Researcher: The target is a Knr4/Smi1-like domain-containing protein from Cystobacterineae.

Target sequence: MLDGLDCRAMAAITNIATQIRQHWLERHLNVQPVAMKELVDAWRSLPGVLPEEYEAFLRIAGLPTDEDAQGFRFWLPGELRATADVLRDAGYGCNATEASVIFVDYFQQSWWYALWVSGPWKGYVSLVLGTKSGNDPRFPLGSLEEFLLAYIKDDEEFLCRGMPKKGEER

Starting minibinder: MTLVYDYENGSSIIYTKDGDEVIVEVKVVKPDGEVLEFVVDNSEEGIKELIKIAEEVYKEMVENKDLGDLLELYSNIIYIIDELLD

Structure prediction before any mutation:
């Protein structure tokens, strides 16, 4: 039923989750365990099925209670929200027909990261920025594993891919 | 004022603003080598066409899982649309 890629993906997320937990502990963040029941209960009000990789990540790593020194804040299960709701509350439109869930913000919600739970990018993490046009800026970056690895490495090129870049003046 | 956006796959955007008039030239190089070229202005019709171009690029991103140059092309088209709607 599952192919070899699914098995490798779960093994990879287990490894990176261990590294993330250590990363947070070394930086003296207050890392608390995440109860499976709490996560499952929270997901009842969210679109899609709770992704196995995300659940495994939280089960192994836990979550810090506060933002880290770089300004990233991973949302607790009770804080998880559909991307459309977050954008509307922030005053932006959202035209996306596929569903994603915000699970990280940067610098007091200056921008967000979402995990896709439906559509062609299911399982990917996107950078989420608001737009005045009401088009949801859907910028998939990579798998959850790739995002988490980039986060540990503070790989700004990966983490900010999709932000507009200035053209060269002629 | 003219801004040029070049991508490694050969795609480009040329944004030219002269007073209140804006011309956007978009060149899309698909992974199969097909090249599409568009010229739009900042009229209501031009902006609608630019939105359609953005959706075509997004389709190519999806079909090819291209999170490099097609993602960046898409992203910059979207933010140009936002600027024109301002």
């Amino acid at each position: 039923m599952l192919d070899g890629l699914d098995c490798r993906a779960m093994a990879a997320i287990t490894n990176i989750a261990t590294q993330i937990r250590q990363h947070w502990l070394e930086r003296h963040l207050n890392v608390q365990p995440v109860a499976m029941k709490e996560l499952v209960d929270a997901w009842r009000s969210l679109p899609g099925v709770l992704p196995e990789e995300y659940e495994a990540f939280l089960r192994i790593a836990g979550l810090p209670t506060d933002e880290d020194a770089q300004g990233f804040r991973f949302w607790l299960p009770g804080e998880l929200r559909a991307t459309a709701d977050v954008l509307r509350d922030a005053g932006y439109g959202c035209n996306a027909t596929e569903a994603s869930v915000i699970f990280v913000d940067y610098f007091q919600q200056s921008w967000w990261y979402a995990l896709w739970v439906s559509g062609p990018w299911k399982g990917y993490v996107s950078l989420v920025l608001g737009t005045k046009s009401g088009n949801d800026p859907r910028f998939p970056l990579g798998s959850l594993e790739e995002f988490l690895l980039a986060y540990i490495k503070d790989d700004e090129e990966f983490l900010c891919r999709g932000m507009p870049k200035k053209g060269e003046e002629r | 004022m003219t801004l040029v956006y070049d991508y490694e796959n050969g795609s480009s955007i040329i944004y030219t603003k002269d007073g209140d008039e804006v011309i956007v030239e978009v060149k899309v190089v698909k992974p199969d080598g097909e090249v599409l070229e568009f010229v739009v202005d900042n009229s209501e019709e031009g902006i609608k066409e630019l939105i359609k171009i953005a959706e075509e690029v997004y389709k190519e991103m999806v079909e090819n899982k291209d999170l490099g140059d097609l993602l960046e092309l898409y992203s910059n088209i979207i933010y140009i649309i936002d600027e024109l709607l301002d």

Modeller: All structures and binding effects here are computed predictions, not measurements.

Researcher: Is the binder mutation Y74I tolerated without loss of affinity?

Modeller: No, predicted affinity falls sharply. Tyr74, in the binder's second helix, rests against the target's Phe139, and the mutant has no reliable bound structure. A branched side chain may be a poor substitute for ring-to-ring packing. The starting design remains our template.

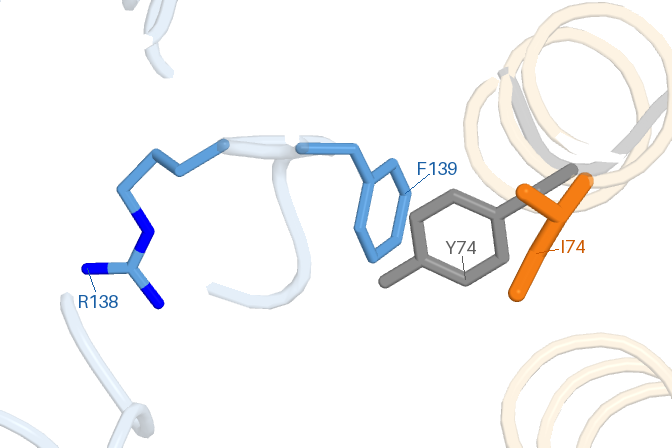
Y74I near target Arg138 and Phe139, with the old side chain gray, the new one orange and target residues blue. Dashes in these pictures mark polar contacts in a single prediction; the discussion ignores those that don't recur across predictions.

Researcher: What do L71Y and N76F together do to binding?

Modeller: Decline, predicted to be steep. In helix 2, Leu71 contacts target Phe139 and Arg161, while Asn76 hydrogen-bonds to the backbone of target Lys165. No convincing complex emerges, and either bulky replacement could be responsible.

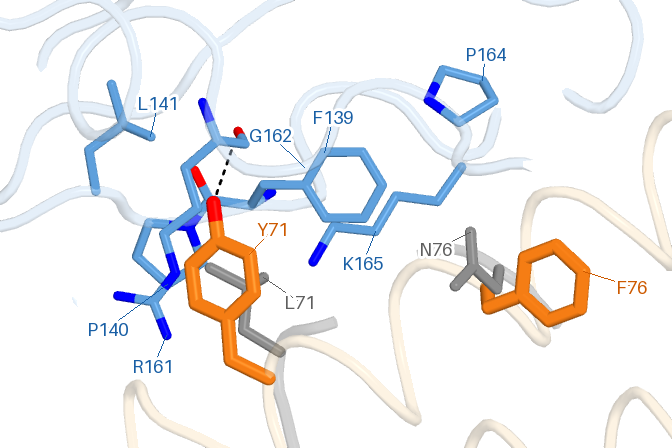
L71Y and N76F with target Phe139, Arg161 and Lys165.

Researcher: How does Y79F change affinity?

Modeller: It probably raises it, by prediction. Tyr79 in helix 2 touches target Leu129, Thr131, Phe139 and Pro164, whereas phenylalanine, lacking the hydroxyl, keeps only Pro164. The contacts don't explain the gain. This mutant becomes the template.

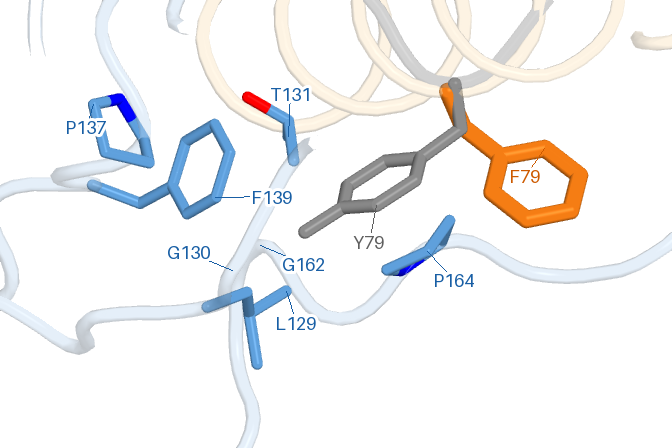
Y79F among target Leu129, Thr131, Phe139 and Pro164.

Researcher: Does L3R with K65P weaken or strengthen the grip?

Modeller: It greatly weakens the predicted grip. Leu3 in strand 1 lies against target Gly167 and Glu169. The binder's loop residue Lys65 touches target Trp121 and bonds to the backbone of target Pro120. The mutant cannot be placed reliably. Proline cannot donate that hydrogen bond, but neither mutation is isolated.

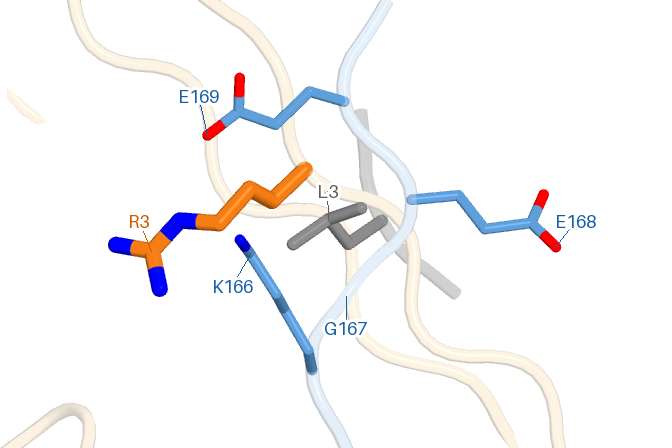
L3R beside target Gly167 and Glu169.

Researcher: Is F79L tolerated?

Modeller: No, much of the predicted affinity is lost. Leucine still meets target Pro164, but binder Leu67 loses target Tyr124 and Leu141. A ring at 79 may help seat the wider interface.

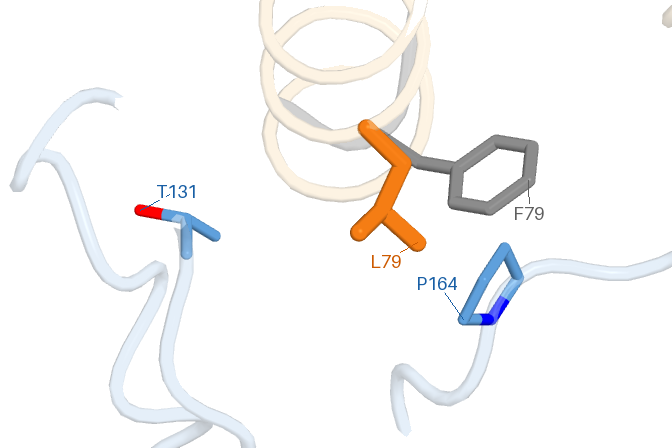
F79L with target Thr131 and Pro164.

Researcher: Give me a verdict on the effect of E72Q.

Modeller: Improvement, in predicted binding. The template's Glu72, in helix 2, only grazes target Arg161. Glutamine's amide can donate a hydrogen bond, and it bonds to the backbone of target Met163 while lying against target Lys165. Binder Tyr5, Asp6 and Tyr7 also engage that lysine. E72Q joins the template.

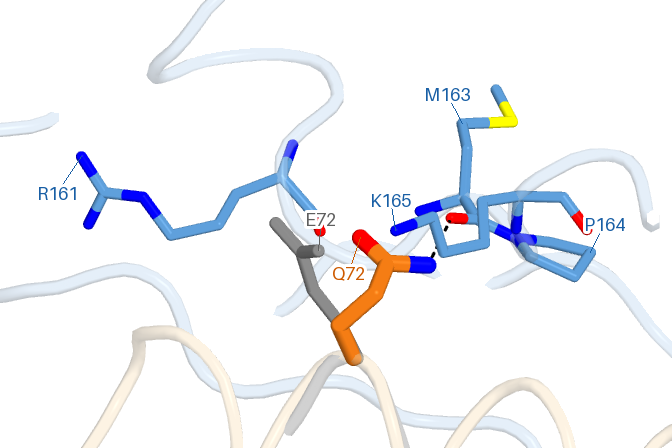
E72Q with target Arg161, Met163 and Lys165.

Researcher: What does T2N do to affinity?

Modeller: It is expected to lower it. Both residues pair backbones with target Arg170 from strand 1 and lean against it, though binder Gln72 loses target Lys165. Asparagine may suit a strand less well than beta-branched threonine.

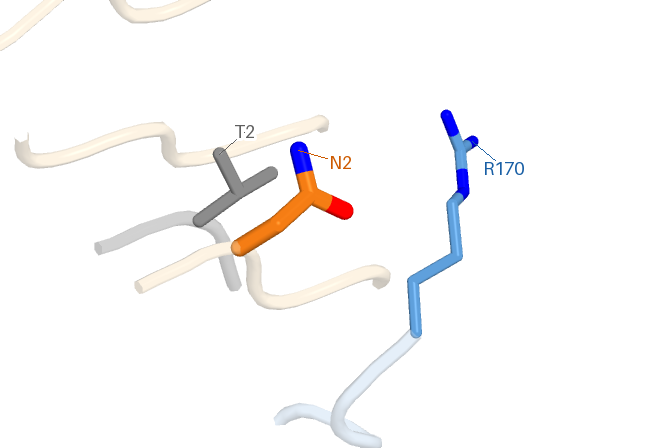
T2N beside target Arg170.

Researcher: Do I51E and F79Y loosen or tighten the hold?

Modeller: They tighten the modelled hold. The restored tyrosine keeps phenylalanine's current contacts with target Leu129, Thr131, Phe139 and Pro164, adding packing and a hydrogen bond at the backbone of target Gly130. Position 51, in helix 1, only skims the target before and after. Binder Ile78 gains target Phe139, while binder residues 5 to 7 release target Lys165. Credit cannot be divided, and both mutations enter the template.

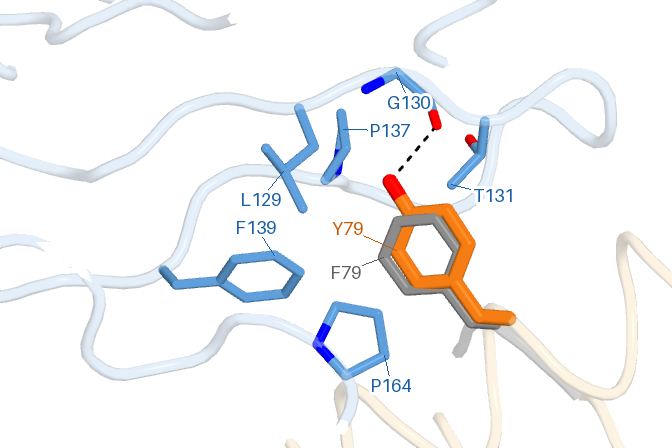
F79Y with target Gly130, Thr131, Phe139 and Pro164.

Researcher: Does affinity survive Y74F with D82E?

Modeller: No, it is predicted to drop heavily. Phe74 still meets target Phe139 but lacks the hydroxyl for Tyr74's bond to the backbone of target Asp136. In helix 2, the longer Glu82 keeps hydrogen bonds to target Lys132 and Ser133, except the one to the serine's backbone. Either loss could matter.

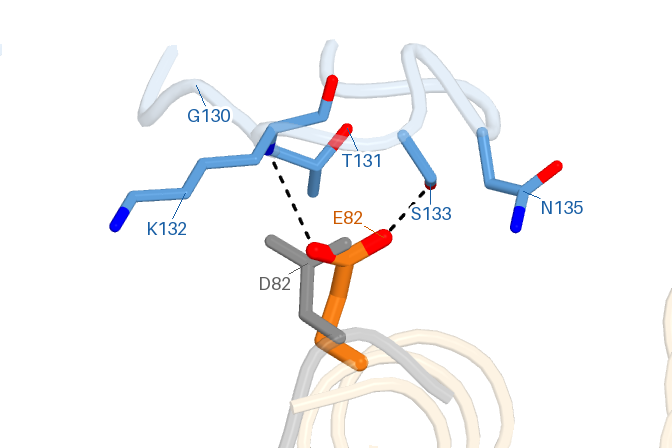
D82E with target Thr131, Lys132 and Ser133.

Researcher: Sum up V62H.

Modeller: Decline, a large one in computed binding. Val62 in helix 1 nestles against target Pro120 and Trp121. Histidine makes no lasting contact, and binder Tyr58, Met61 and Lys65 all lose that tryptophan. The larger, more polar ring apparently fits poorly.

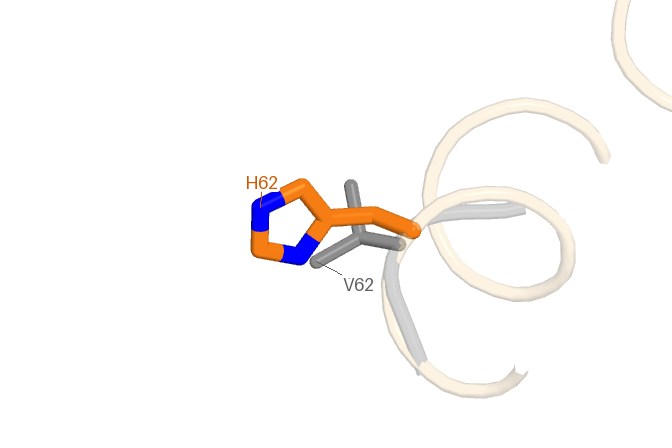
V62H, with the old binder laid onto the new pose and no target residue close enough to draw.

Researcher: How do E51D and N76V change affinity?

Modeller: They probably lower it, the prediction says. Asp51 stays peripheral, while Val76 trades the bond to the backbone of target Lys165 for packing against target Pro164. Binder Tyr74 also loses its hydrogen bond. This pair alone cannot assign the blame.

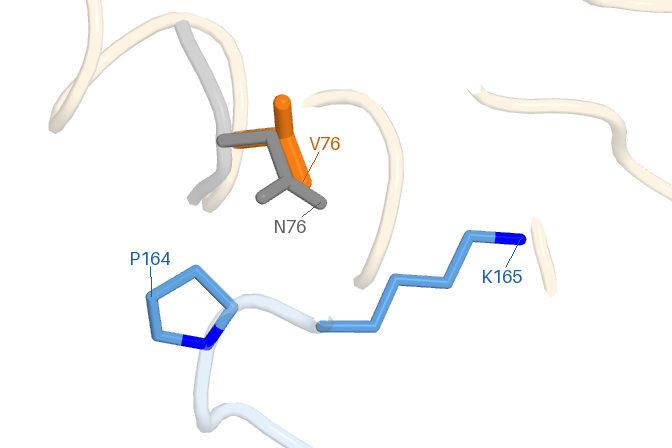
N76V with target Pro164 and Lys165.

Researcher: Is the grip weaker or stronger with T2V and Q72E?

Modeller: Weaker, as modelled. Val2 keeps the backbone pairing with target Arg170 but loses the packing. Glu72 forms a salt bridge with target Lys165 and gives up the bond to target Met163. That fits the earlier preference for glutamine, although valine may contribute.

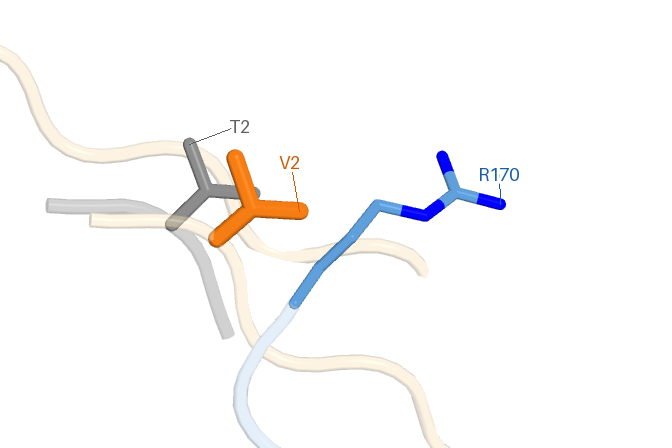
T2V beside target Arg170.

Researcher: Are V62S and I78M tolerated together?

Modeller: No, predicted affinity is far lower. The small, polar Ser62 retains target Trp121 but loses Pro120. Ile78 in helix 2 touches target Asn135 and Phe139, and methionine exchanges the latter for target Pro137. Both mutations disturb nonpolar packing, so either could be costly.

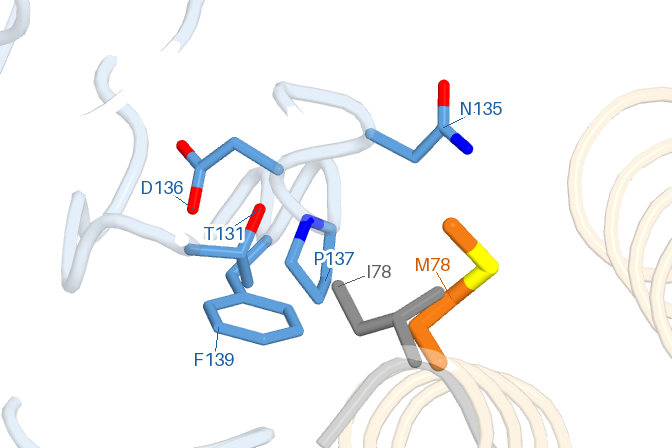
I78M with target Asn135, Pro137 and Phe139.

Researcher: What verdict describes N76I?

Modeller: Decline, in expected affinity. Like valine, isoleucine touches target Pro164 and cannot bond to the backbone of target Lys165. With other contacts unchanged, this suggests the hydrogen bond is worth more than the added packing.

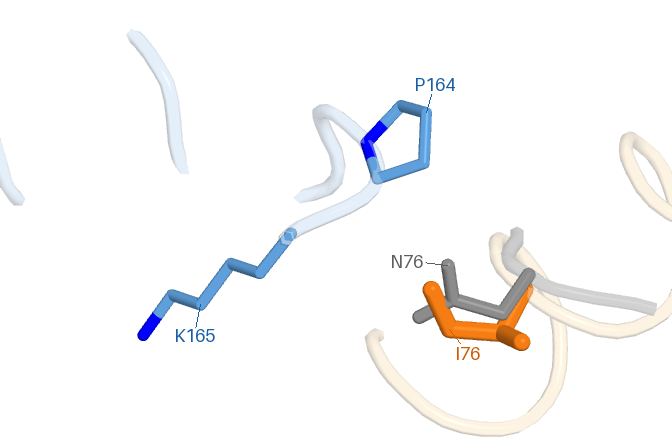
N76I with target Pro164 and Lys165.

Researcher: How does T2I affect affinity?

Modeller: It leaves predicted affinity about the same. Isoleucine preserves both backbone pairing and packing with target Arg170, so threonine's hydroxyl seems dispensable. The template keeps Thr2.

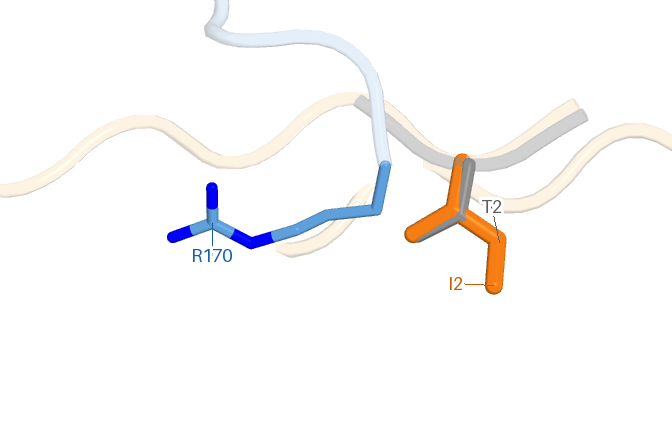
T2I beside target Arg170.

Researcher: Does L67W weaken or strengthen binding?

Modeller: It is predicted to weaken it severely. The binder's loop residue Leu67 sits among target Trp121, Tyr124 and Pro140. Tryptophan instead meets target Phe139 and Pro140, while binder Met61 and Lys65 lose target Trp121 and binder Val62 loses target Pro120. Its bulk probably displaces this patch.

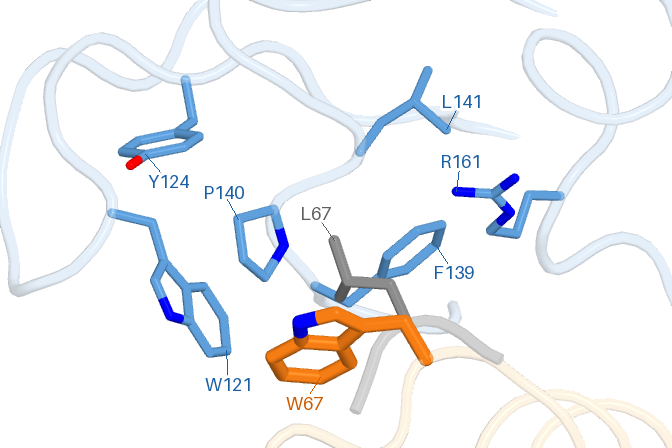
L67W among target Trp121, Tyr124, Phe139 and Pro140.

Researcher: Can the binder take E51R without losing affinity?

Modeller: No, the computed loss is large. Either residue only brushes target Asn135, yet binder Met61, Tyr74 and Tyr79 lose contacts with target Trp121, Asp136 and Gly130, respectively. Repulsion from nearby target Arg138 is conceivable, but the direct contacts offer no explanation.

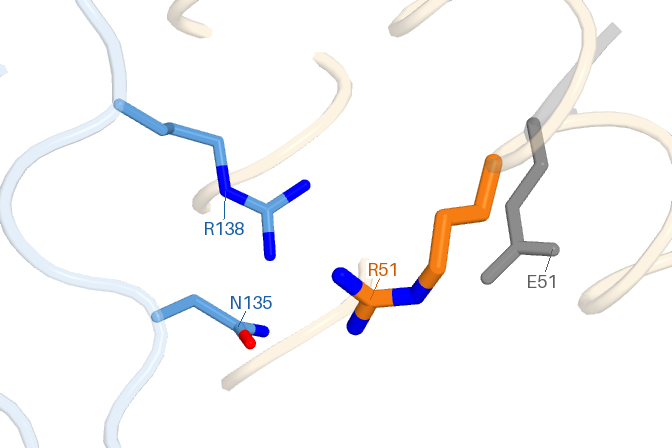
E51R near target Asn135 and Arg138, with the old binder laid onto the new pose.

Researcher: Describe K65E with D82M.

Modeller: Decline, and a major one in predicted binding. Lys65 lies against target Trp121, and Asp82 hydrogen-bonds to target Lys132 and Ser133. One mutation reverses a charge and the other removes a carboxylate. No trustworthy complex results, and their effects cannot be separated.

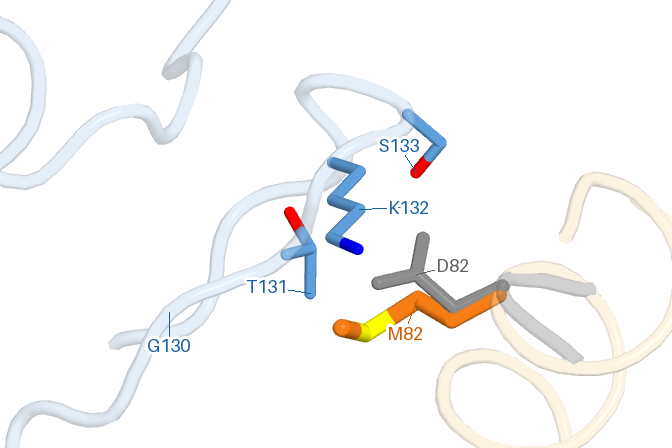
D82M near target Lys132 and Ser133, with the mutant laid onto the earlier design's pose.

Researcher: Which design comes out best?

Modeller: The one carrying I51E and E72Q, with tyrosine restored at 79. It is predicted to bind far better than the start, with a confidently modelled interface.

Final sequence: MTLVYDYENGSSIIYTKDGDEVIVEVKVVKPDGEVLEFVVDNSEEGIKELEKIAEEVYKEMVENKDLGDLLQLYSNIIYIIDELLD

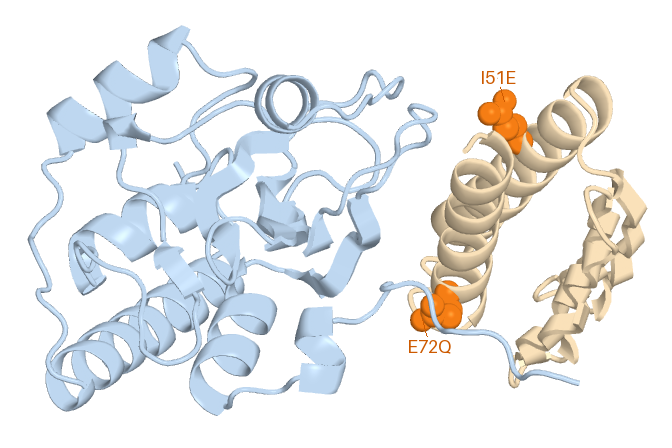
The final complex, with the target pale blue, the binder pale orange and the I51E and E72Q side chains as orange spheres.

Researcher: What does this target want from a binder?

Modeller: The predictions favor a second helix that combines packing with hydrogen bonds to the target's backbone. Binder Leu71, Tyr74, Ile78 and Tyr79 gather around target Phe139. Aromatic rings are preferred at 74 and 79, though the choice of tyrosine or phenylalanine at 79 may depend on context. The amides of binder Gln72 and Asn76 reach target Met163 and Lys165, and the short carboxylate of binder Asp82 holds target Lys132 and Ser133.

They also favor compact nonpolar side chains at binder positions 62 and 67 against target Trp121, and a first strand that pairs with the target's tail, with threonine or isoleucine at 2. They disfavor larger rings at 62 or 67, aliphatic replacements at 74, 76 or 79, asparagine at 2 and arginine at 51.